Designing a nanobody against the F-93 winged-helix domain-containing protein

The target is the F-93 winged-helix domain-containing protein from Halobacteria, perhaps one domain of it: MALVDERKVQVLDYIHDNEPITGYDIASDKDNDIDYTQSYIYDVLGELEDEGMIEVADREPEGRKRVHYQLTENGRLLLEALDRIDP
The binder is a nanobody, numbered, like the target, by simple count along the chain, and it starts as: DVQLVESGGGSVQAGGSLRLSCAASGRTSNIFVYAWFRQAPGKEREFVVAINLRRGRTSYADSVKGRFTISVDNAKDTVYLQMNSLKPEDTAVYYCAAFRYEGEDGSIVDYWGLGTQVTVSS

Here is the predicted structure of the unmutated complex.
């Protein structure tokens, strides 16, 4: 069972380039290489958060529903190891 | 089509050492990264170290730098993790991971072992 597949790597790449960013923004950008349904993007984001690769970046007092994500240290280290970003 | 089998886990006192092994078998061609992750109960899976075979580059999490060393025996498709100066916070299941290129488009596929338990007592 793959923990980090190509589709998850693509989402991590996009977050790295655009963090902090919402799941809506990831799913709405038609120019990125991530051509998945909105529902799938939210599933991937949930899995990445549960795996400790991304975290919530924005903590507005009322804004639990407006979640912005950023990479954790683990997410950055994984992308570095995979030659996706420079150390 | 890639299988990873970890070994070498066990119980040790704080300050001690352990050496983990991860034997890869199957379609191991084009593996370009081996990595170790760990997961303590109730915690998120944590990156520990990776070695990029194409670049000859190692990347260590800050929490293990200077204490852990990754190495690879390419002839045996086996990766090792030497863990020195172990601390109770190193207690976790350690997972071996391999990342391989697949297809002509350069897609990455990851493979994971079942993990080996490391327990460090104070």
């Amino acid at each position: 069972m793959a923990l980090v597949d190509e589709r998850k790597v693509q989402v991590l790449d996009y977050i790295h380039d655009n963090e902090p960013i919402t799941g809506y923004d990831i799913a709405s950008d038609k120019d990125n290489d991530i051509d998945y349904t909105q529902s799938y993007i939210y599933d991937v984001l949930g899995e990445l958060e549960d795996e400790g690769m991304i975290e919530v970046a924005d903590r507005e007092p009322e804004g639990r529903k407006r979640v912005h994500y950023q990479l954790t240290e683990n997410g950055r280290l994984l992308l570095e190891a995979l030659d996706r970003i420079d150390p | 089509d890639v299988q990873l089998v970890e070994s070498g886990g066990g119980s040790v006192q704080a300050g001690g050492s352990l050496r983990l092994s991860c034997a890869a078998s199957g379609r191991t061609s084009n593996i370009f990264v081996y990595a170790w992750f760990r997961q303590a109960p109730g915690k998120e899976r944590e990156f520990v170290v990776a070695i990029n075979l194409r670049r000859g580059r190692t990347s260590y999490a800050d929490s293990v730098k200077g204490r852990f060393t990754i190495s690879v025996d390419n002839a045996k498709d086996t990766v090792y993790l030497q863990m020195n100066s172990l601390k109770p916070e190193d207690t976790a299941v350690y997972y071996c991971a391999a990342f391989r290129y697949e297809g002509e488009d350069g897609s990455i596929v990851d493979y994971w072992g079942l993990g080996t338990q490391v327990t460090v007592s104070s």
Everything here, structures and binding outcomes alike, is computed; nothing has been measured.

1. The first variant makes two changes in CDR2, N52D and R57G. It is predicted to weaken binding, so the starting design remains the parent. In that parent, N52 hydrogen-bonds to the backbone of the target's A81 and to the target's D83. R57 hydrogen-bonds to the backbone of E80, forms a salt bridge with D83 and lies against P87. The model finds no reliable placement for the variant, so its new contacts can't be read. A likely reason for the result is charge: one change adds a negative group near D83, while the other removes a positive one.

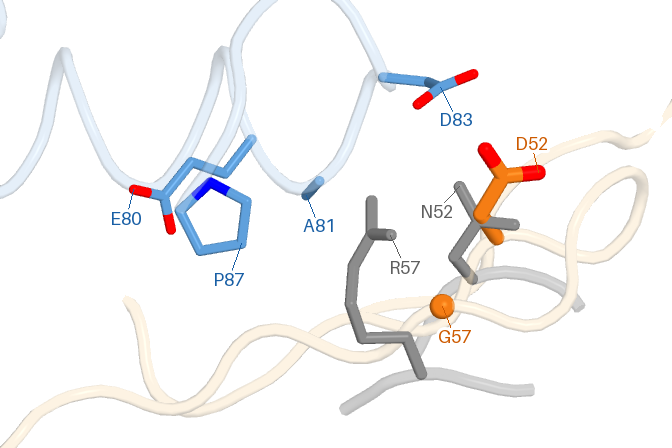
Close-up of N52D and R57G near target residues E80, A81, D83 and P87, with the old side chains in gray, the new ones in orange and the target's residues in blue. Dashes in these pictures mark polar contacts in a single prediction; only those that persist from model to model count as bonds in the text.

2. Next come three changes: F32G and V33N in CDR1, and F99I in CDR3. This variant is less likely to bind, by the model, and the parent stays. F32 and V33 both rest on the target's L82, and F99 covers L78 and L82, so all three serve one greasy patch. Again the variant gets no trustworthy pose. The result may reflect lost hydrophobic surface, since glycine has no side chain to offer and asparagine is polar. The three changes can't be separated here.

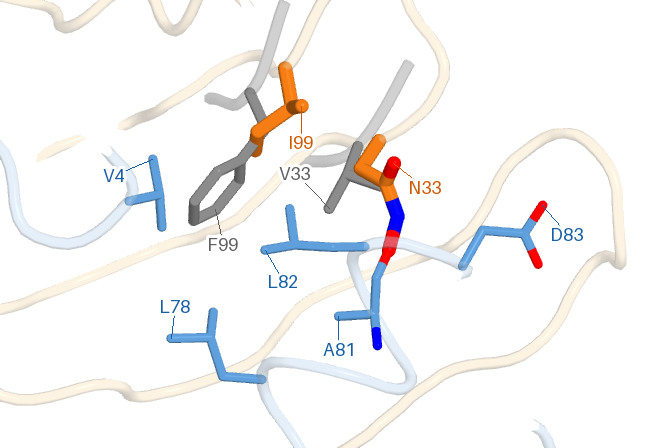
Close-up of F99I and V33N, with target residues V4, L78, A81, L82 and D83.

3. Back in CDR2, this variant carries N52R and R54K. Predicted affinity decreases, and the parent is kept. R54 has no lasting contact with the target, and lysine keeps its positive charge. N52 is the residue with hydrogen bonds to lose, those to D83 and to the backbone of A81. An arginine might be expected to like D83, but it is much larger than asparagine and may not fit the same spot. That is only an inference, because the model doesn't settle on a pose and the two changes arrive together.

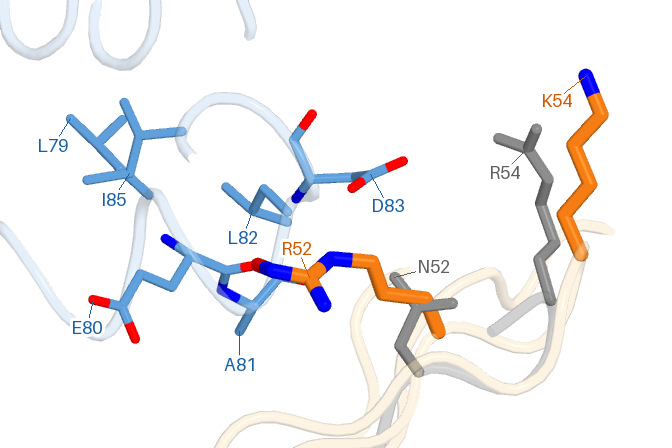
Close-up of N52R and R54K, with target residues L79, E80, A81, L82, D83 and I85.

4. Now two changes in CDR3, S107D and D110S. This variant is predicted to strengthen binding by a large margin, and it becomes the new parent. The contacts don't explain why. D107 still lies against the target's E6, as S107 did, but now brings a like charge close to it. D110 had touched A2 and V4 and hydrogen-bonded to the backbone of L3 and V4; S110 keeps only a light touch on L3. Elsewhere, F47 gains contact with L78, which seems small beside so large a predicted gain. Neither change can be credited alone.

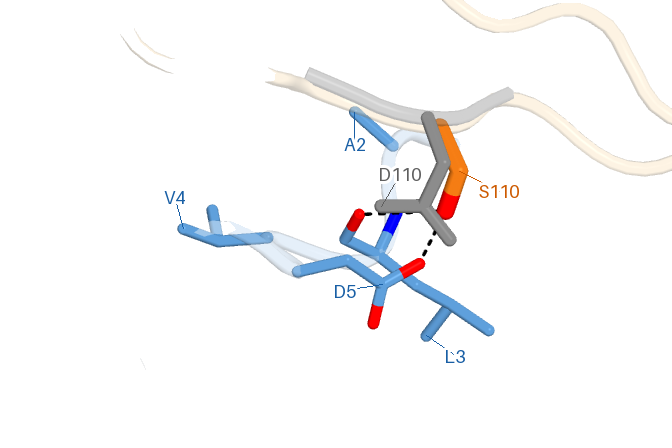
Close-up of D110S, with target residues A2, L3, V4 and D5.

5. Position 107 is changed again, this time alone: D107Y. The change is computed to be strongly unfavorable, so the parent keeps its aspartate. The tyrosine leaves E6 and settles against L82 and D83. V33 gains A81 and R45 gains L3, but F32 loses L82, F99 loses L78, and a backbone hydrogen bond from I108 to E6 disappears. Tyrosine is far bulkier than aspartate, and it may crowd the neighbors that were using L82.

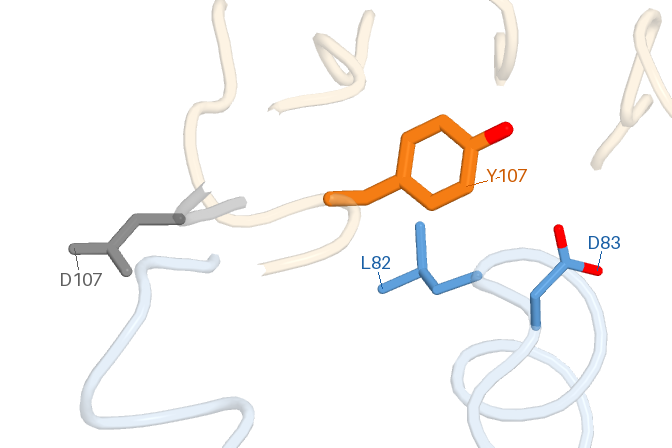
Close-up of D107Y, with the old binder laid onto the new pose and target residues L82 and D83 drawn.

6. Here the changes are V33T in CDR1 and F99L in CDR3. By the model, this variant is much less likely to bind, and the parent stands. In the parent, V33 sits on L82, while F99 reaches both L78 and L82. Threonine is more polar than valine, and leucine, though still greasy, lacks the aromatic ring of phenylalanine. Either loss could matter on this hydrophobic patch. With no dependable pose for the variant, the share of each change stays open.

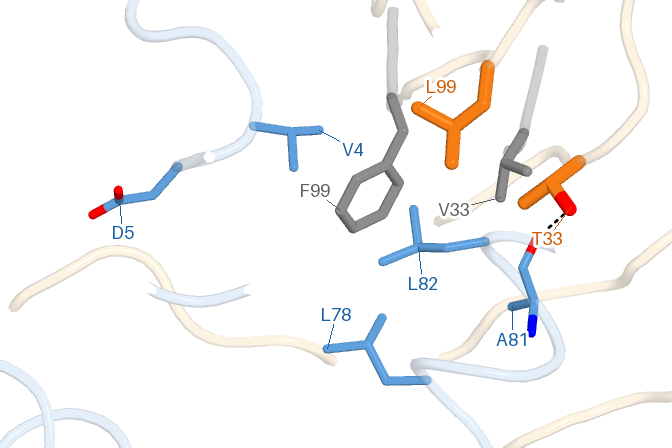
Close-up of F99L and V33T, with target residues V4, D5, L78, A81 and L82.

7. This variant pairs R55E in CDR2 with F99V in CDR3. It is predicted to weaken binding, and the parent is unchanged. R55 forms a salt bridge with the target's D83; E55 puts a negative charge beside that same aspartate. V99 holds on to L82 but lets go of L78. F37 and W112 pick up L3 and A2, while E44 loses G52, D107 loses E6, and I108 loses a backbone hydrogen bond with E6. Charge repulsion at D83 is a plausible cause, but so is the smaller side chain at 99.

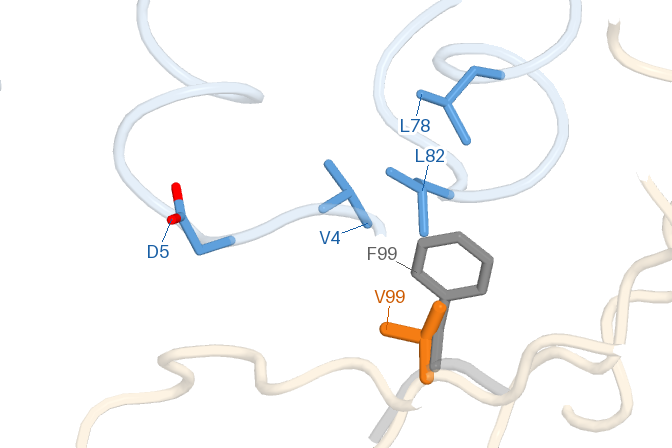
Close-up of F99V from this paired variant, with target residues V4, D5, L78 and L82.

8. Now F99V is made by itself. Predicted affinity decreases greatly, and phenylalanine stays in the parent. With no other change present, the result belongs to position 99. Valine still meets L82 but no longer reaches L78, V33 loses L82, and I108 loses a backbone hydrogen bond to E6. New contacts from F37 to L3 and from W112 to A2 don't make up for this in the prediction. Valine is smaller and has no aromatic ring, so it probably covers less of the greasy patch.

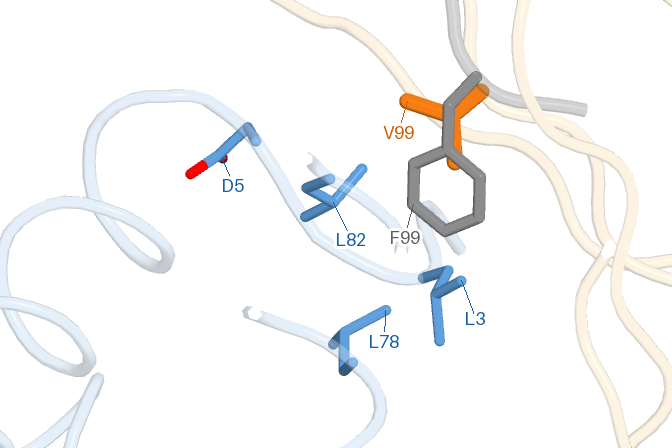
Close-up of F99V made alone, with target residues L3, D5, L78 and L82.

9. One change further along CDR3: V109F. It is computed to be unfavorable, and the parent keeps V109. The valine has no lasting contact with the target, and the phenylalanine only grazes V4. The contacts give no clear reason for the drop. The extra bulk may be awkward for the loop, but nothing in them shows that directly.

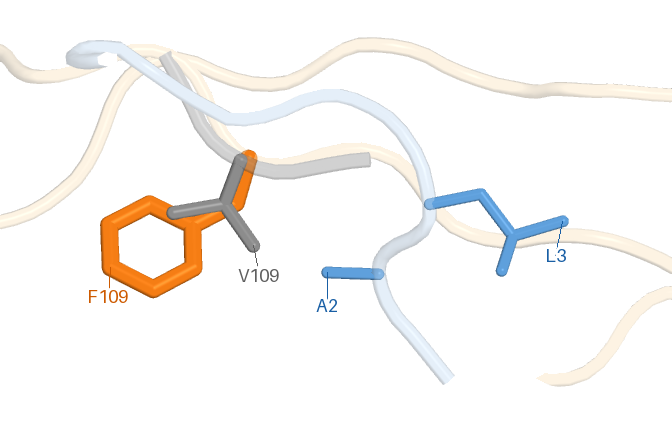
Close-up of V109F, with target residues A2 and L3.

10. The neighboring residue is next, with I108D. This variant is predicted to bind far more weakly, and the parent holds. I108 does two jobs: its backbone hydrogen-bonds with E6, and its side chain lies against L82. No firm pose emerges for the aspartate. A likely reason is that a charged side chain suits L82 poorly and adds negative charge near E6.

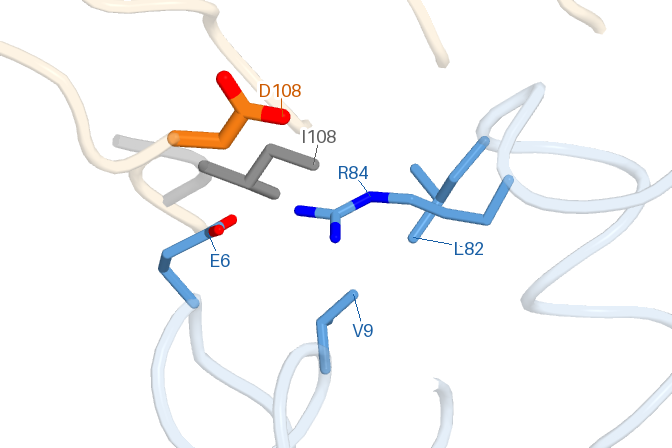
Close-up of I108D, with target residues E6, V9, L82 and R84.

11. Three changes arrive together: I31V in CDR1, A50Y in CDR2 and Y101R in CDR3. Predicted affinity increases, and this variant becomes the parent. A50 had only brushed A81. Y50 lies against E80 and A81 and hydrogen-bonds to E80, so a ring that also carries a polar group plausibly suits this spot. R101 brings a like charge near the target's R84, and position 31 has no lasting contact before or after. V33 moves from L82 to A81, and F37 loses M53. Tyrosine offers the clearest new contacts, but the gain belongs to the set.

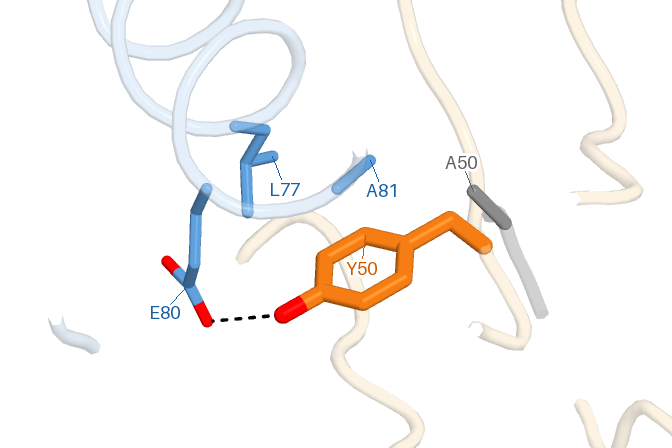
Close-up of A50Y, with target residues L77, E80 and A81.

12. Position 50 is now changed alone, with Y50K. The prediction falls sharply, so tyrosine stays. Lysine could in principle attract E80 by charge, yet the model can't place this variant with any assurance. It has no aromatic ring, and an opposite charge alone seems a poor substitute for tyrosine's mix of contact surface and hydrogen bond.

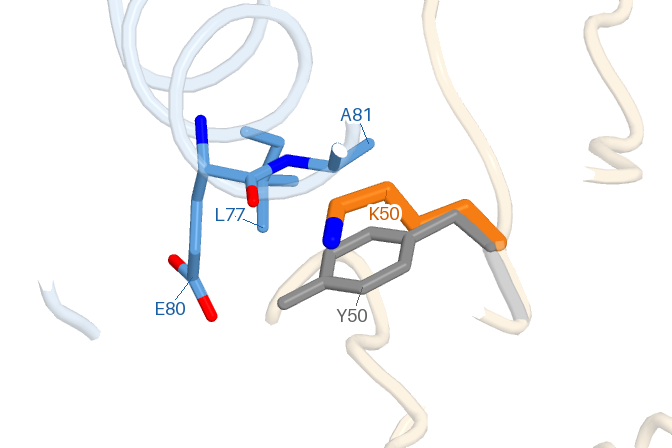
Close-up of Y50K, with the variant laid onto the earlier design's pose and target residues L77, E80 and A81 drawn.

13. A small change nearby in CDR2: S59G. It is computed to be favorable, and glycine is carried forward in the new parent. Serine only skims L77 and E80, and glycine does the same. The one contact gained is remote, from W112 to the target's M1. The contacts therefore leave the improvement largely unexplained, though the change was made alone and the predicted gain is its own.

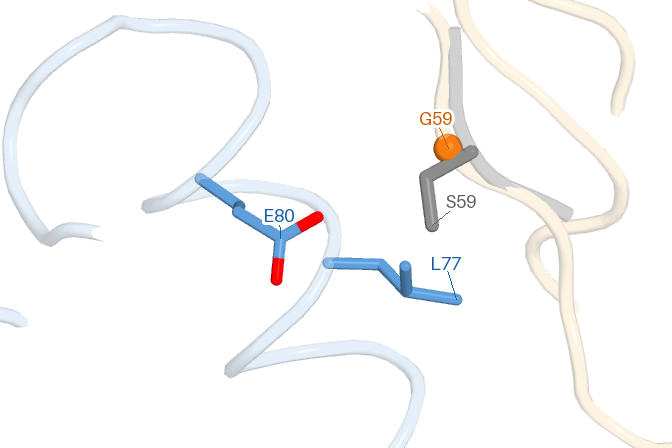
Close-up of S59G, with target residues L77 and E80.

14. This variant combines Y50F in CDR2 with V109L and S110W in CDR3. It is much less likely to bind, by the model, and the parent remains. F50 keeps E80 and A81 and adds L77, but it has no hydroxyl and loses the hydrogen bond to E80. L109 trades a faint touch on V4 for one on A2. W110 covers L3 and V4, where S110 had hydrogen-bonded to the backbone of V4. Y111 gains M1, while E44 loses G52, Y95 loses M1 and F99 loses V4. Lost polar contacts may contribute, but the blame can't be divided.

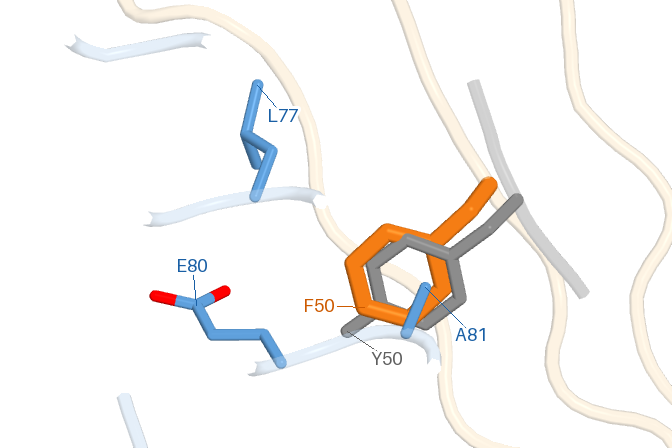
Close-up of Y50F, with target residues L77, E80 and A81.

15. Three more changes: R57K and G59F in CDR2, with F99V in CDR3. Predicted affinity drops by a large amount, and the parent is kept. Lysine preserves the positive charge of R57, which pairs with D83, while phenylalanine puts a large ring where glycine only skims L77 and E80. The variant has no settled pose. F99V was strongly unfavorable alone in an earlier parent, so lost greasy contact may well contribute here; the other two changes remain unjudged.

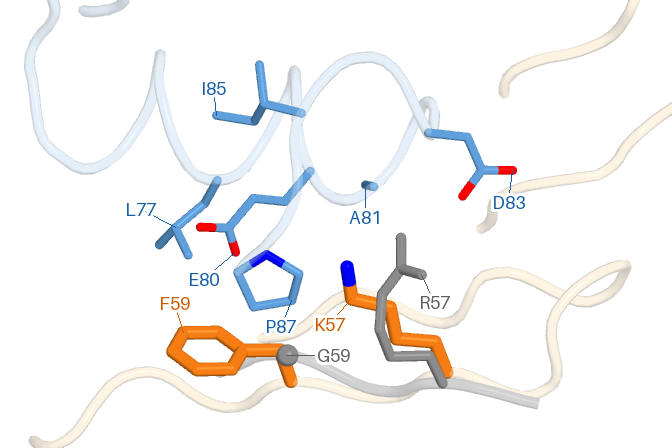
Close-up of R57K and G59F, with target residues L77, E80, A81, D83, I85 and P87.

16. Here G56D in CDR2 is paired with R100K in CDR3. Predicted binding is about the same, and the parent is left as it was. None of the four side chains, old or new, has a lasting contact with the target. That probably accounts for the flat result, although two small opposing effects could also cancel.

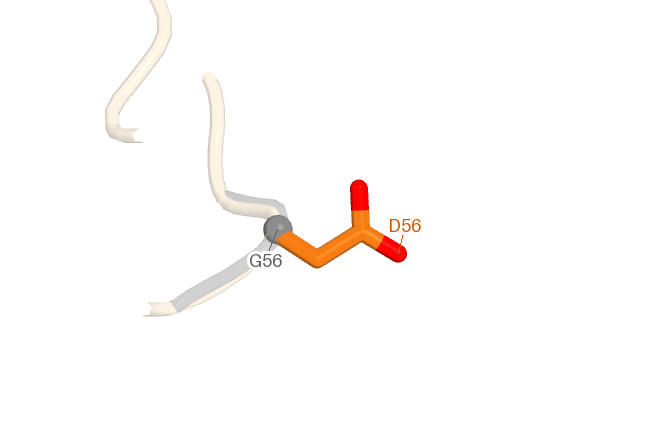
Close-up of G56D, with no target residue close enough to be drawn.

17. This variant carries Y50A in CDR2 and D107S in CDR3. It is predicted to weaken binding severely, and the parent stays. A50 merely grazes A81, so the hydrogen bond to E80 is gone. S107 still rests on E6, now without the like charge. V33 recovers L82 and F37 recovers M53, but R45 and F47 lose backbone hydrogen bonds to N74, and D62 loses one to E73. The small alanine may anchor this side poorly, though the pair alone can't prove it.

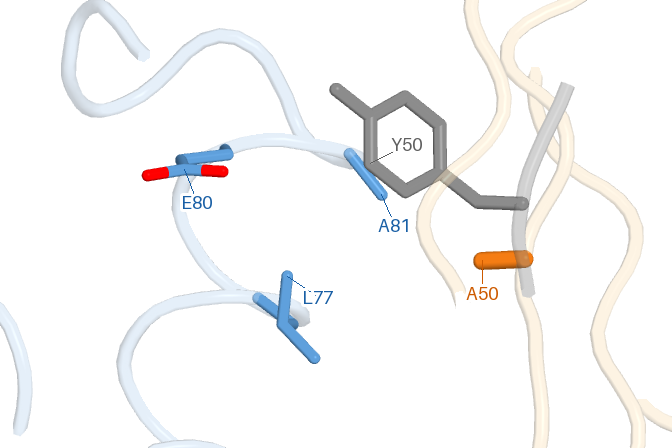
Close-up of Y50A from this paired variant, with target residues L77, E80 and A81.

18. So what does Y50A do alone? The change is computed to be very unfavorable, and tyrosine remains in the parent. The pattern is nearly the same: alanine barely reaches A81, and the backbone hydrogen bonds from R45, F47 and D62 are lost again. V33 and F37 regain L82 and M53, and E44 gains D50. Since nothing else was changed, losing the large, polar-tipped ring is the likely cause.

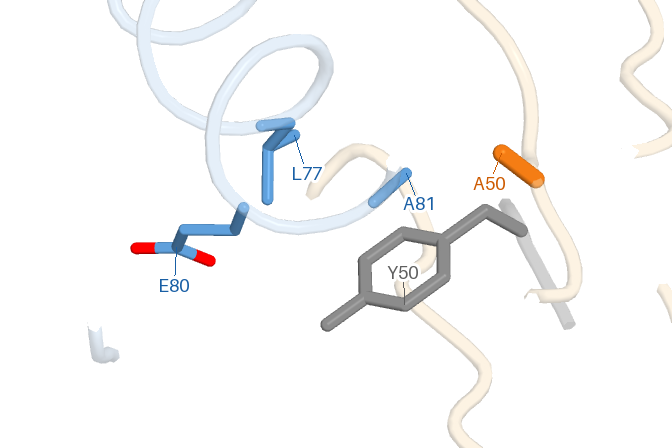
Close-up of Y50A made alone, with target residues L77, E80 and A81.

19. The last variant has F32D in CDR1, G59R in CDR2 and F99K in CDR3. By the model it is far less likely to bind, and the parent is final. F32 lies on L82, and F99 spans V4, L78 and L82. Putting a charge at both places probably suits this greasy surface badly. No pose is reliable enough to show where the new side chains go, and G59R can't be judged separately.

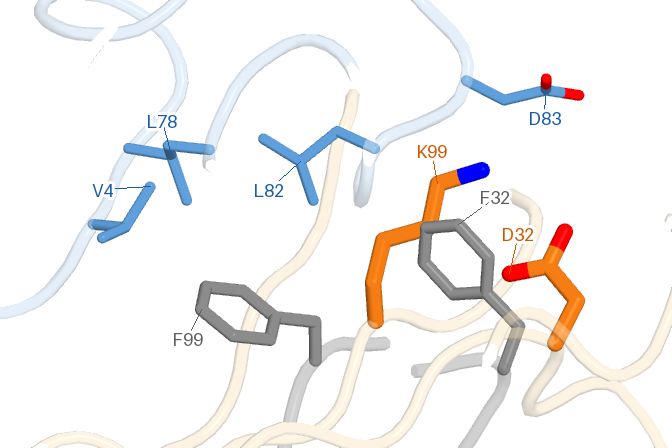
Close-up of F99K and F32D, with target residues V4, L78, L82 and D83.

The overall best is the variant from paragraph 13, predicted to bind far better than the start. It differs by I31V, A50Y, S59G, Y101R, S107D and D110S, and reads: DVQLVESGGGSVQAGGSLRLSCAASGRTSNVFVYAWFRQAPGKEREFVVYINLRRGRTGYADSVKGRFTISVDNAKDTVYLQMNSLKPEDTAVYYCAAFRREGEDGDIVSYWGLGTQVTVSS

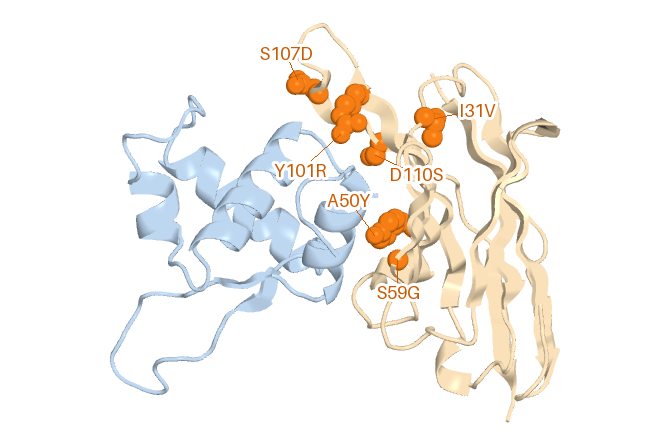
The whole final complex, with the target in pale blue, the binder in pale orange and the side chains that differ from the start shown as orange spheres.

What, then, does this target want from a binder? The predictions favor a greasy center facing V4, L78 and L82. F99 is its best-supported residue: valine alone is strongly unfavorable, and every variant with isoleucine, leucine or lysine there also does worse, though always alongside other changes. I108 belongs to the same center, and aspartate there is to be avoided. F32 and V33 look useful too, but neither is tested alone.

Beside that center, position 50 wants a side chain that is both aromatic and polar. Tyrosine meets E80 and A81, and both lysine and alanine fail badly in its place. Phenylalanine also appears in a losing variant, but with two other changes. Around D83, the predictions favor keeping N52, R55 and R57, which together supply hydrogen bonds and positive charge. Every variant that alters one of them does worse, yet none isolates the effect.

At the E6 edge, aspartate at 107 is far better than tyrosine. Its advantage over serine is unproven, because S107D arrived with D110S. Serine at 110 is likewise supported only as part of that pair, and tryptophan there is tried only in company. Glycine at 59 is favored over serine, for reasons the contacts don't show, and V109 is better left than enlarged to phenylalanine. In short, the predictions favor large greasy side chains over L78 and L82, tyrosine by E80 and positive charge by D83. They warn against shrinking or charging the center, and against assuming that a bigger side chain or one more contact must help.